Substitutions in a minibinder against oxoglutarate dehydrogenase inhibitor

The target was the oxoglutarate dehydrogenase inhibitor of Actinomycetota.

Target sequence: MSDNSAASDVQVETTSVFRADLLKEMESGANATPATGSDVTPPSGSGMLVVKRGPNAGARFLLDRETITAGRHPESDIFLDDVTVSRRHAEFRLQDGSFEVVDVGSLNGTYVNREPRNSEVLSSGDEVQIGKFRLVFIEGSKS

Starting binder sequence: QPFFAFFNFPGGKGLLFYAMLISFFEKYKDEEEDEFLYRLNELYDDIKEEFDLSEEERRLLREMFQEMREAYFEYRRRRQQ

In silico complex, binder last:
């Protein structure tokens, strides 16, 4: 339950991308207490990325538009503060009811389940790696 | 130095990018890894923003920059011996 301090450190050093409606409880949200955050399901028609490990572990990014950008550029929808991330690194695209990650010409590549991909349709539980960030995709579904 | 990809650029852009990379390497080769990689990513992204590159030209540029990254790691490895 002490992950709160890590989240606040991240906000001090970088442009925050947390949404207020997704932020703690964190506290409680709390890091090592999986039961507290275990039922985080995005709305139907949306997706979510959850940072699995690292300074932002437990951070959540809602995929609620047709295109969500990820990169080191401050205007990225998902700001990834890592020196090996390109400013415009990848995009998460909603297309025909499915979410797809597309590498948009990054220097160091985008990986899905440890394999380099130019693009890949995501299923819940897939792990996307961009730089040092490991993100788990969770699809909203109720059907 | 075998930045093979610059020979495949149409219209002389390969020579320009090669010269930029050599100048970059000479300026930053002794920087620590995080600083070098940050600056290399910035230059790569700057070129993509300033030049209207085709998809094939972007692929060639990426290869050139990946070769520079490996040259940096090799240079640093030799210094540590």
């Amino acid at each position: 339950m002490s992950d709160n301090s890590a989240a606040s450190d991240v906000q001090v050093e970088t442009t925050s991308v947390f949404r207020a409606d997704l932020l703690k409880e964190m506290e409680s949200g709390a890091n090592a207490t999986p039961a507290t955050g275990s039922d985080v399901t995005p709305p139907s028609g949306s997706g979510m990325l959850v940072v699995k490990r690292g300074p932002n572990a437990g951070a959540r990014f809602l995929l609620d538009r047709e295109t969500i950008t990820a990169g080191r550029h401050p205007e990225s929808d998902i700001f990834l503060d890592d020196v090996t991330v390109s400013r415009r690194h990848a995009e998460f695209r909603l297309q025909d009811g499915s979410f797809e990650v597309v590498d948009v010409g990054s220097l160091n590549g985008t990986y899905v389940n440890r394999e380099p991909r130019n693009s890949e349709v995501l299923s819940s539980g897939d792990e996307v790696q961009i730089g040092k960030f490991r993100l788990v995709f969770i699809e909203g579904s109720k059907s | 130095q075998p930045f093979f990809a610059f020979f495949n650029f149409p219209g002389g852009k390969g020579l320009l990018f090669y010269a930029m990379l050599i100048s970059f390497f000479e300026k930053y080769k002794d920087e620590e890894e995080d600083e070098f990689l940050y600056r290399l990513n910035e230059l790569y992204d700057d070129i993509k923003e300033e030049f209207d590159l085709s998809e094939e030209e972007r692929r060639l540029l990426r290869e050139m920059f990946q070769e520079m990254r490996e040259a940096y790691f090799e240079y640093r490895r030799r210094r540590q011996q």

All structures, and every gain or loss in binding, were predicted by computation and were not checked by experiment.

Step 1. With P2L and R69Q, the binder ranked about level with the starting design, which was retained. Loop position 2 had no lasting contact with the target as either residue. In helix 4, glutamine preserved the hydrogen bond that R69 had made to target N108, suggesting that this contact needed no positive charge.

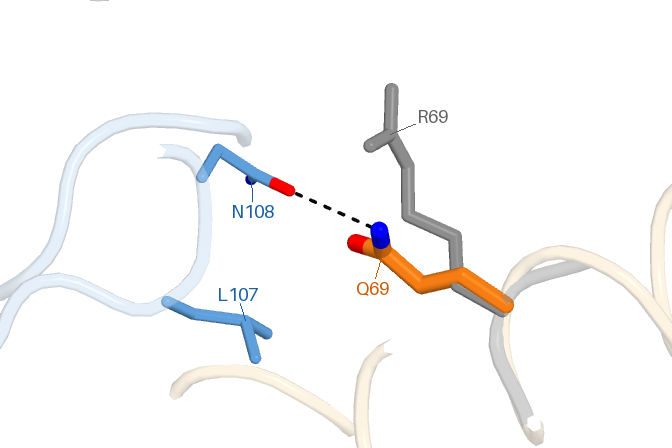
R69Q near target L107 and N108, with the old binder overlaid on the new pose, the old side chain gray, the new one orange and target residues blue. Each close-up shows one of several predicted models, with close polar atoms joined by dashes; the text follows the consensus of the predictions, so the two can differ.

Step 2. The combination Y44F, D45L, E49H and R62Y ranked far worse and was dropped. Binder Y44 and R62 had hydrogen-bonded to the target backbone at G105 and S106, respectively, while D45 had formed a salt bridge with target R87, which E49 only grazed. The variant could not be placed reliably. Losing a hydroxyl and several charges may have hurt, but no single substitution could be blamed.

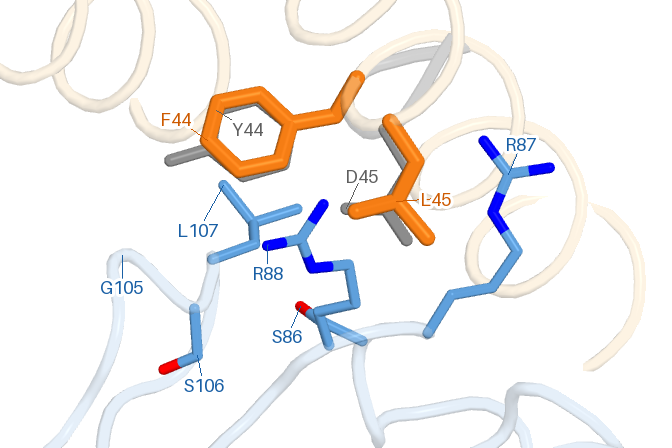
D45L and Y44F, overlaid on the earlier pose near target R87, G105, S106 and L107.

Step 3. Y38Q and D46H, both in helix 3, came out far behind in the prediction and were discarded. Y38 had rested against target R72 and V83, and D46 had paired with target R87. The new contacts were uncertain, but glutamine offers less packing surface than tyrosine, and a mostly neutral histidine cannot supply aspartate's negative charge.

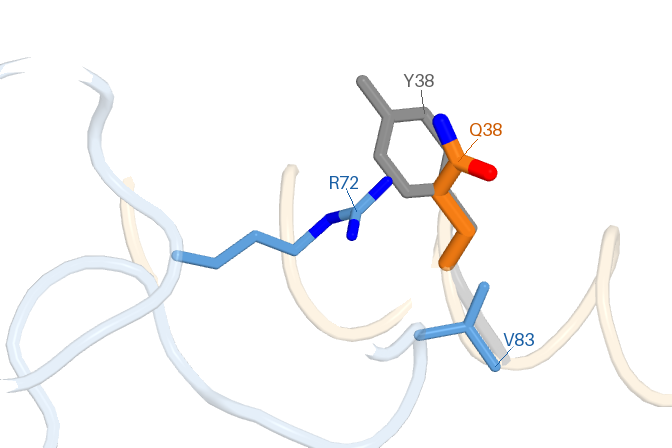
Y38Q on the earlier pose, beside target R72 and V83.

Step 4. Together, L40Y, N41I, E42W and Y44F were predicted to be severely damaging and were not kept. Along helix 3, L40 and Y44 had touched target L107, N41 had hydrogen-bonded to target S86 and the V83 backbone, and E42 had paired with target R87. No dependable complex emerged, perhaps because bulky rings arrived just as polar groups disappeared.

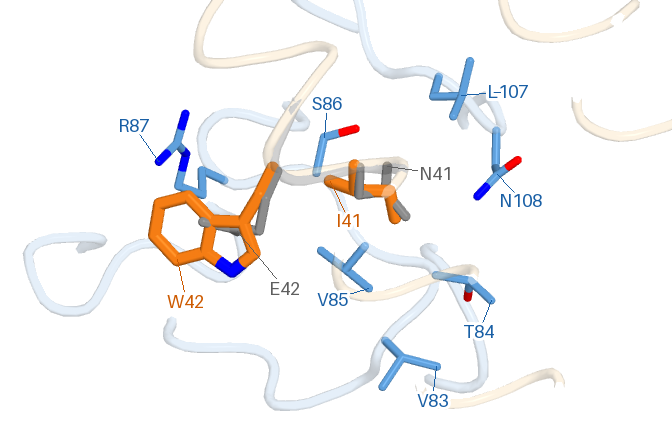
N41I and E42W on the earlier pose, with target V83, S86, R87 and L107.

Step 5. A variant carrying A19S, Y38L, R69Q and E70A outperformed the start in silico and became the best design so far. Leucine took over the tyrosine's packing against target R72 and V83, and Q69 kept the hydrogen bond to target N108. Binder positions 19 (helix 2) and 70 (helix 4) had no persistent target contact. Binder E42 and D45 gained salt bridges to target R72. The smaller leucine may have let that arginine reach the acids, although Y38L was never tested alone.

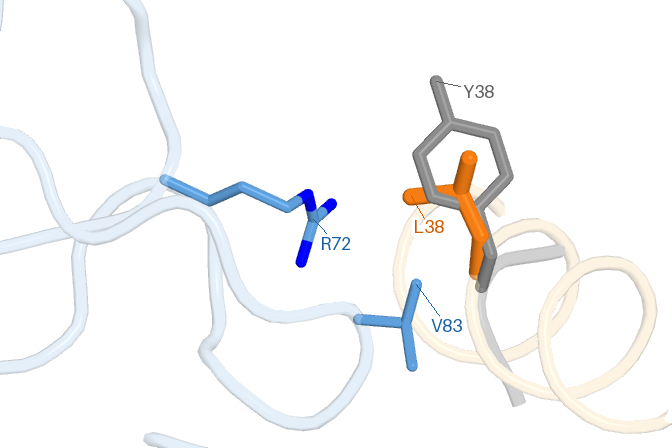
Y38L with target R72 and V83.

Step 6. Adding D34E and F65R made the design rank far worse, so both were rejected. D34 in helix 3 had lain against target V83, and F65 in helix 4 had brushed target L107. With no trustworthy placement of the variant, the cause remained open: the longer acid may have fitted poorly, or arginine may have disturbed a nonpolar site.

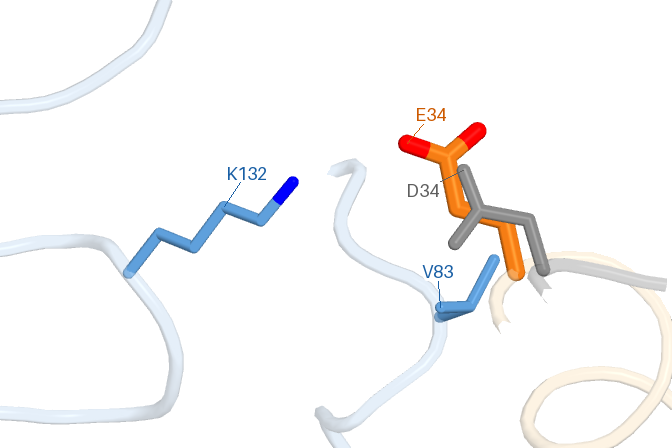
D34E overlaid on the earlier pose, near target V83 and K132.

Step 7. The D46G and R62S variant was expected to be a much weaker binder and was set aside. It removed the side chains behind a salt bridge to target R87 and a hydrogen bond to the target S106 backbone. Its binding geometry was uncertain, but both replacements were probably too short to reach those partners, and glycine could also have loosened helix 3.

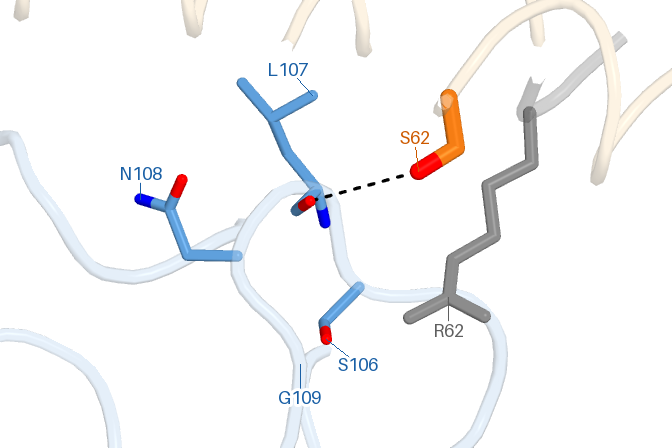
R62S with target S106, L107, N108 and G109.

Step 8. E49L alone underperformed badly in silico and was not retained. In the best design so far, this helix 3 glutamate formed a salt bridge with target R87. Leucine cannot do so, and the variant had no convincing position on the target. The acid thus appeared to matter even though neighbouring binder acids engaged the same arginine.

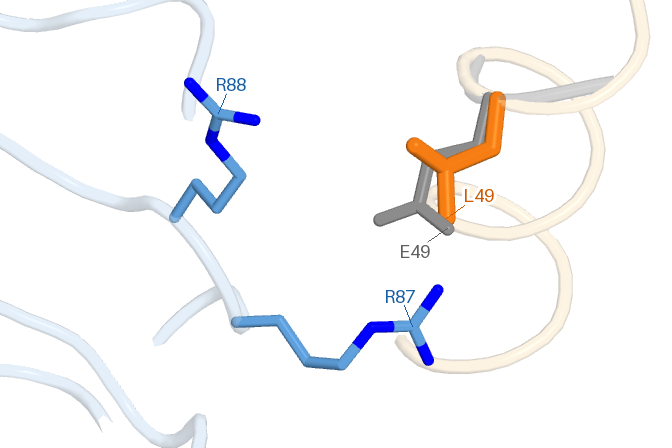
E49L on the earlier pose, beside target R87 and R88.

Step 9. N41V with Q69N ranked worse, and neither was carried forward. Valine sat against target T84 and S86 but lacked the amide that had hydrogen-bonded to target S86 and the V83 backbone. The shorter N69 no longer held target N108. Binder R62 gained a hydrogen bond to the target L107 backbone, while D45 lost its salt bridge to target R72. The new contacts apparently did not make up for the lost ones.

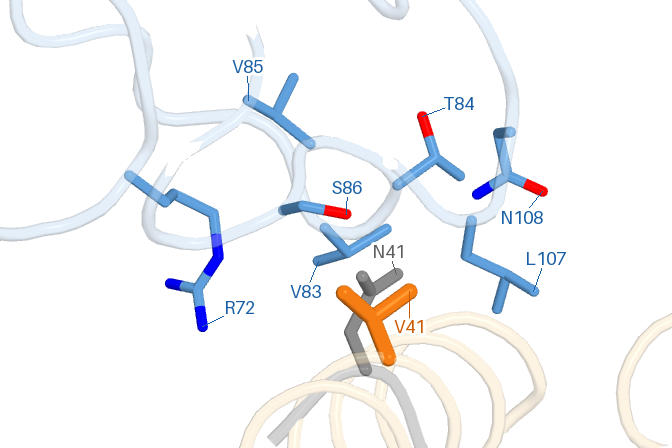
N41V among target V83, T84, V85 and S86.

Step 10. L40A and Q80R came out behind in the prediction and were dropped. Neither position held a steady target contact just before or after the change, although L40 had touched target L107 in the starting design. Binder F65 now settled against that leucine. These contacts did not explain the decline.

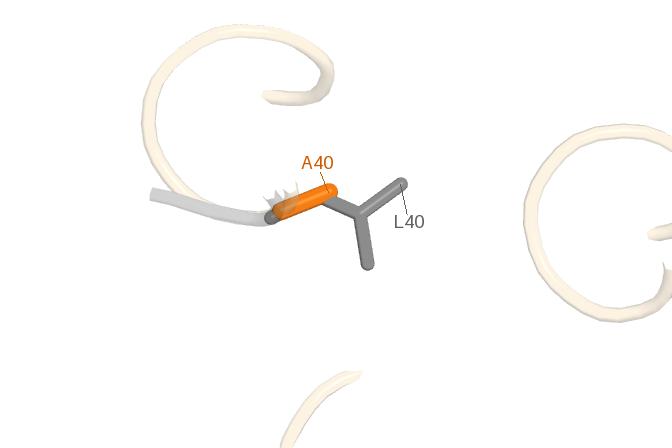
L40A, with no target residue near enough to draw.

Step 11. F4A was predicted to be tolerated, ranking about the same, and the best design so far stayed unchanged. This helix 1 position did not steadily engage the target with either side chain, consistent with the small effect of removing the ring.

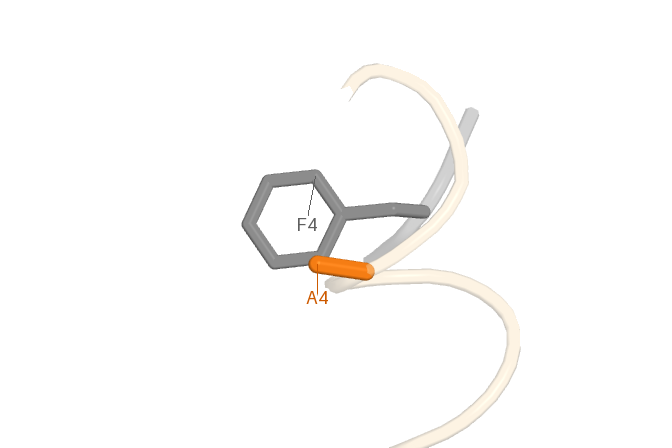
F4A, with no target residue within drawing range.

Step 12. Pairing D34R with E42Y gave a design that ranked far worse and was discarded. D34 had touched target V83, and E42 had formed salt bridges with target R72 and R87. The new arrangement could not be established, but removing acids and adding a positive charge seemed ill suited to a surface bearing these arginines.

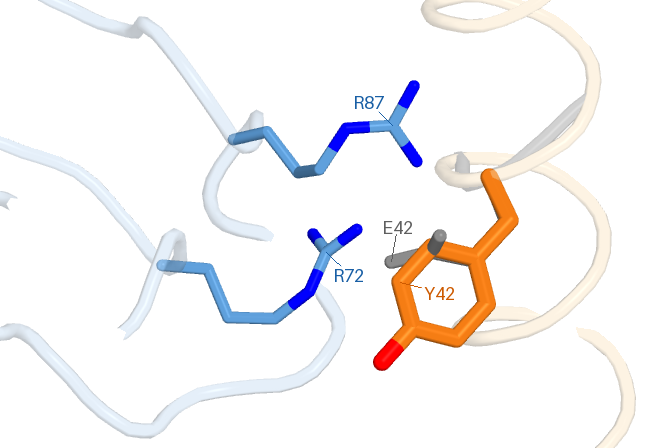
E42Y overlaid on the earlier pose, with target R72 and R87.

Step 13. On its own, E42M was predicted to be highly damaging and was not kept. Methionine is flexible like glutamate and broadly similar in size, but it cannot form salt bridges with target R72 and R87. Although no reliable complex was obtained, this single substitution pointed to negative charge as the useful feature at binder position 42.

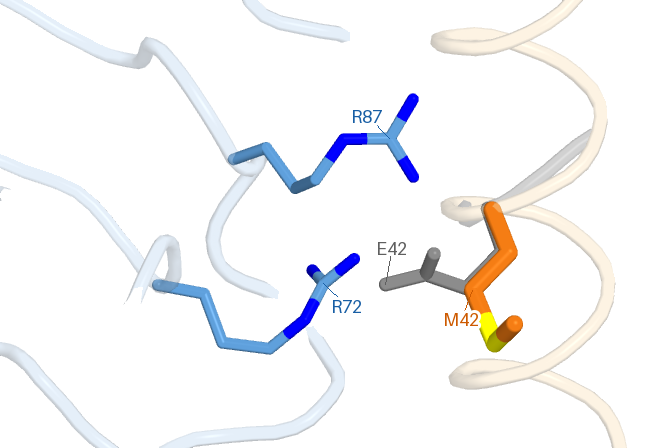
E42M on the earlier pose, with target R72 and R87.

Step 14. The set L37W, L38D, E42Y and Y44S fell far behind in the prediction and was rejected. Both leucines had contacted target V83, E42 had paired with the target arginines, and Y44 had leaned on target S106 and L107. Size or charge changed all along this face of helix 3, and without a credible placement the effects could not be separated.

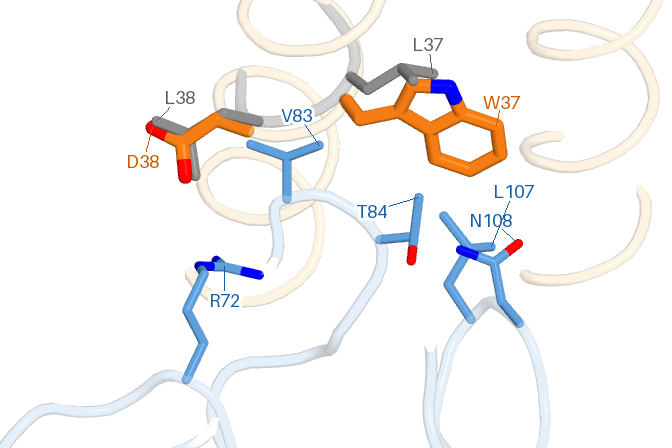
L37W and L38D on the earlier pose, near target R72, V83, T84 and L107.

Step 15. Y44H ranked better and was carried into the best design so far. Histidine still lay against target L107 but gave up tyrosine's contact with target S106 and its hydrogen bond to the G105 backbone. Meanwhile, binder N41 gained a hydrogen bond to the target V85 backbone, and F65 packed against target L107. The smaller ring may have allowed these neighbours to sit more snugly.

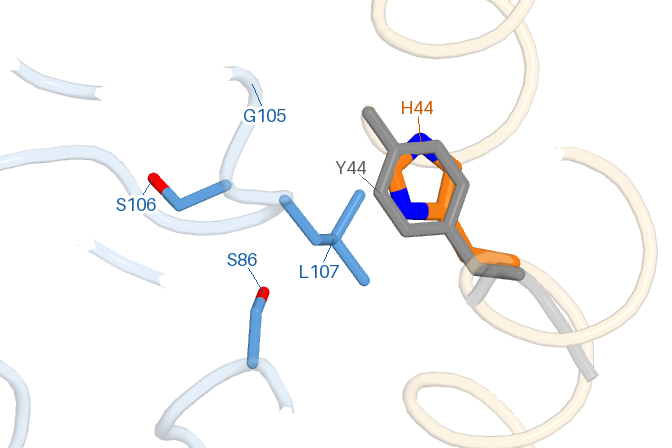
Y44H with target S86, G105, S106 and L107.

Step 16. Combining L37Y, L38H, E42L and F65W produced a design that greatly underperformed in silico and was dropped. Binder L37 and L38 had rested on target V83, and F65 on target L107. The variant's contacts were unresolved. Losing the acid at position 42 may have been enough, as in step 13, though the larger rings could also have interfered.

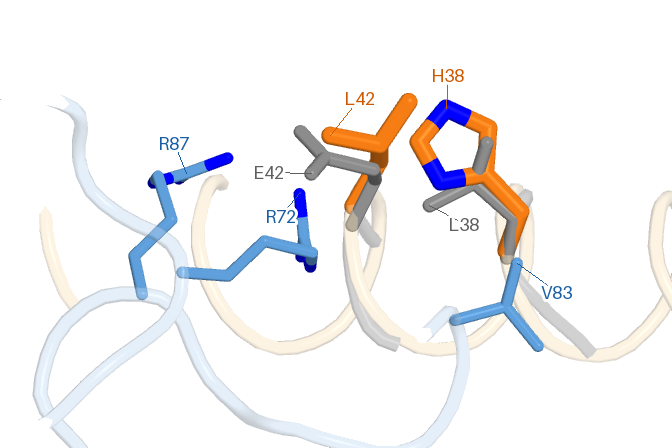
E42L and L38H on the earlier pose, near target R72, V83 and R87.

Step 17. With L38F, the design was expected to be a much weaker binder, so leucine stayed. Phenylalanine still met target R72 and V83, and binder D45 gained contact with target S86. However, D34 lost its contact with target V83, and Q69 its hydrogen bond to target N108. The ring may have nudged the binder out of register, which would also fit the gain that accompanied Y38L.

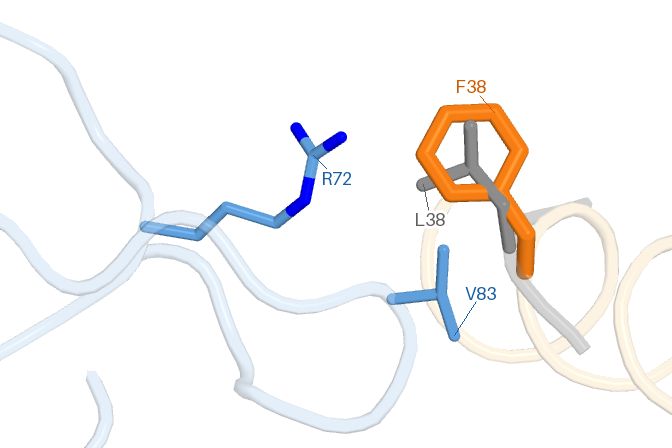
L38F beside target R72 and V83.

Step 18. D34M ranked far worse and was not adopted. Methionine still touched target V83, but the binder shifted on the target. Binder N41 lost a hydrogen bond to the target T84 backbone and gained contact with target L107, while R62 formed a salt bridge with target D103. The short aspartate may have helped maintain a more favorable alignment.

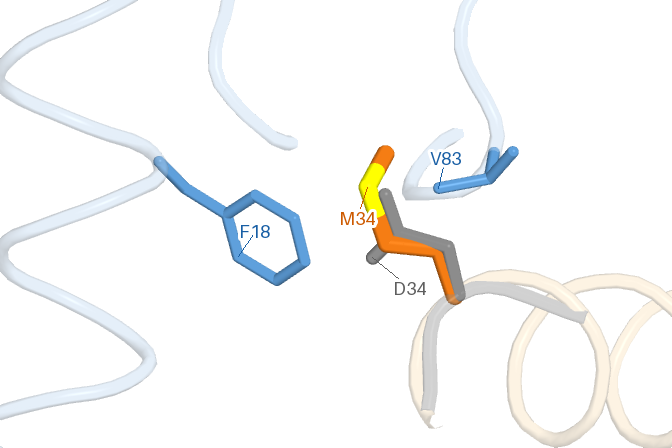
D34M near target F18 and V83, with the old binder overlaid on the new pose.

Step 19. E42D and Q80N came out ahead in the prediction, and both were kept. Aspartate preserved the salt bridges to target R72 and R87, while position 80 in helix 4 remained without a lasting target contact. A shorter acid may hold the same partners with less loss of flexibility, but the contacts alone did not explain the gain, and neither substitution was tested separately.

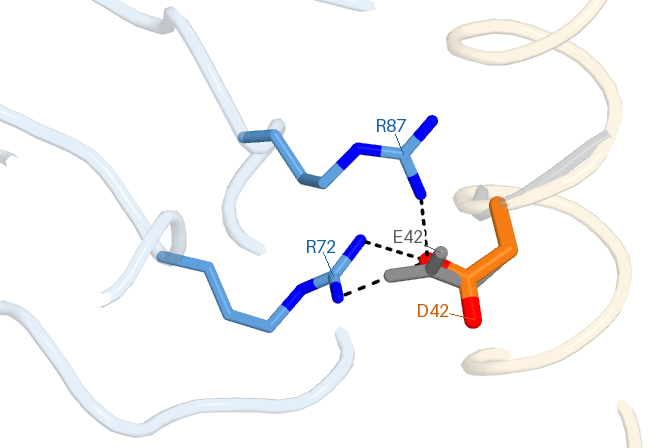
E42D near target R72 and R87, with the old binder overlaid on the new pose.

The design from step 19 was the best overall. It carried A19S, Y38L, E42D, Y44H, R69Q, E70A and Q80N, ranked far better than the start, and had a confidently predicted interface.

Final binder sequence: QPFFAFFNFPGGKGLLFYSMLISFFEKYKDEEEDEFLLRLNDLHDDIKEEFDLSEEERRLLREMFQEMQAAYFEYRRRRNQ

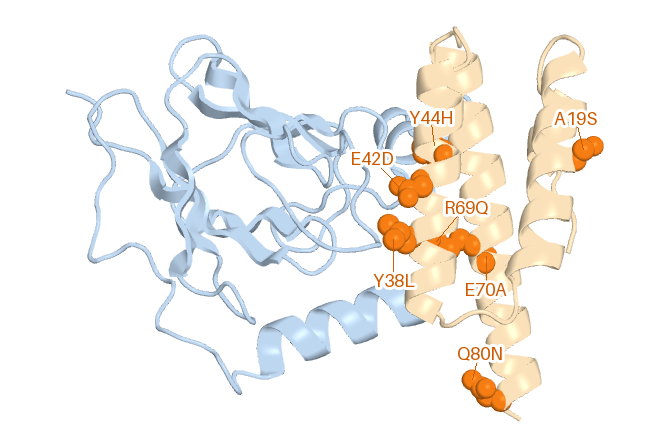
The final complex, with the target pale blue, the binder pale orange and the side chains that differ from the start as orange spheres.

The predictions favored a binder with an acidic face on helix 3. Binder D42, D45, D46 and E49 gathered around target R87, with D42 and D45 also reaching target R72. Either acid served at position 42, whereas a single nonpolar replacement at 42 or 49 was predicted to be very damaging.

They also favored polar side chains able to hydrogen-bond with the target's loops. Binder N41 engaged the target backbone from V83 to V85, as well as S86. Binder K48, R62 and Q66 met the backbone of target G105, S106 and L107, respectively, and position 69 reached target N108 as glutamine or arginine. None of these positions was varied alone, so their individual importance remained an inference.

For packing, the preferred side chains were of modest size: aspartate at binder position 34 and leucine at 38 against target V83, and histidine at 44, alongside L40, against target L107. The changes to avoid, according to the predictions, were removing the acids facing the target arginines, placing phenylalanine at 38 or methionine at 34, and stripping several polar contacts at once.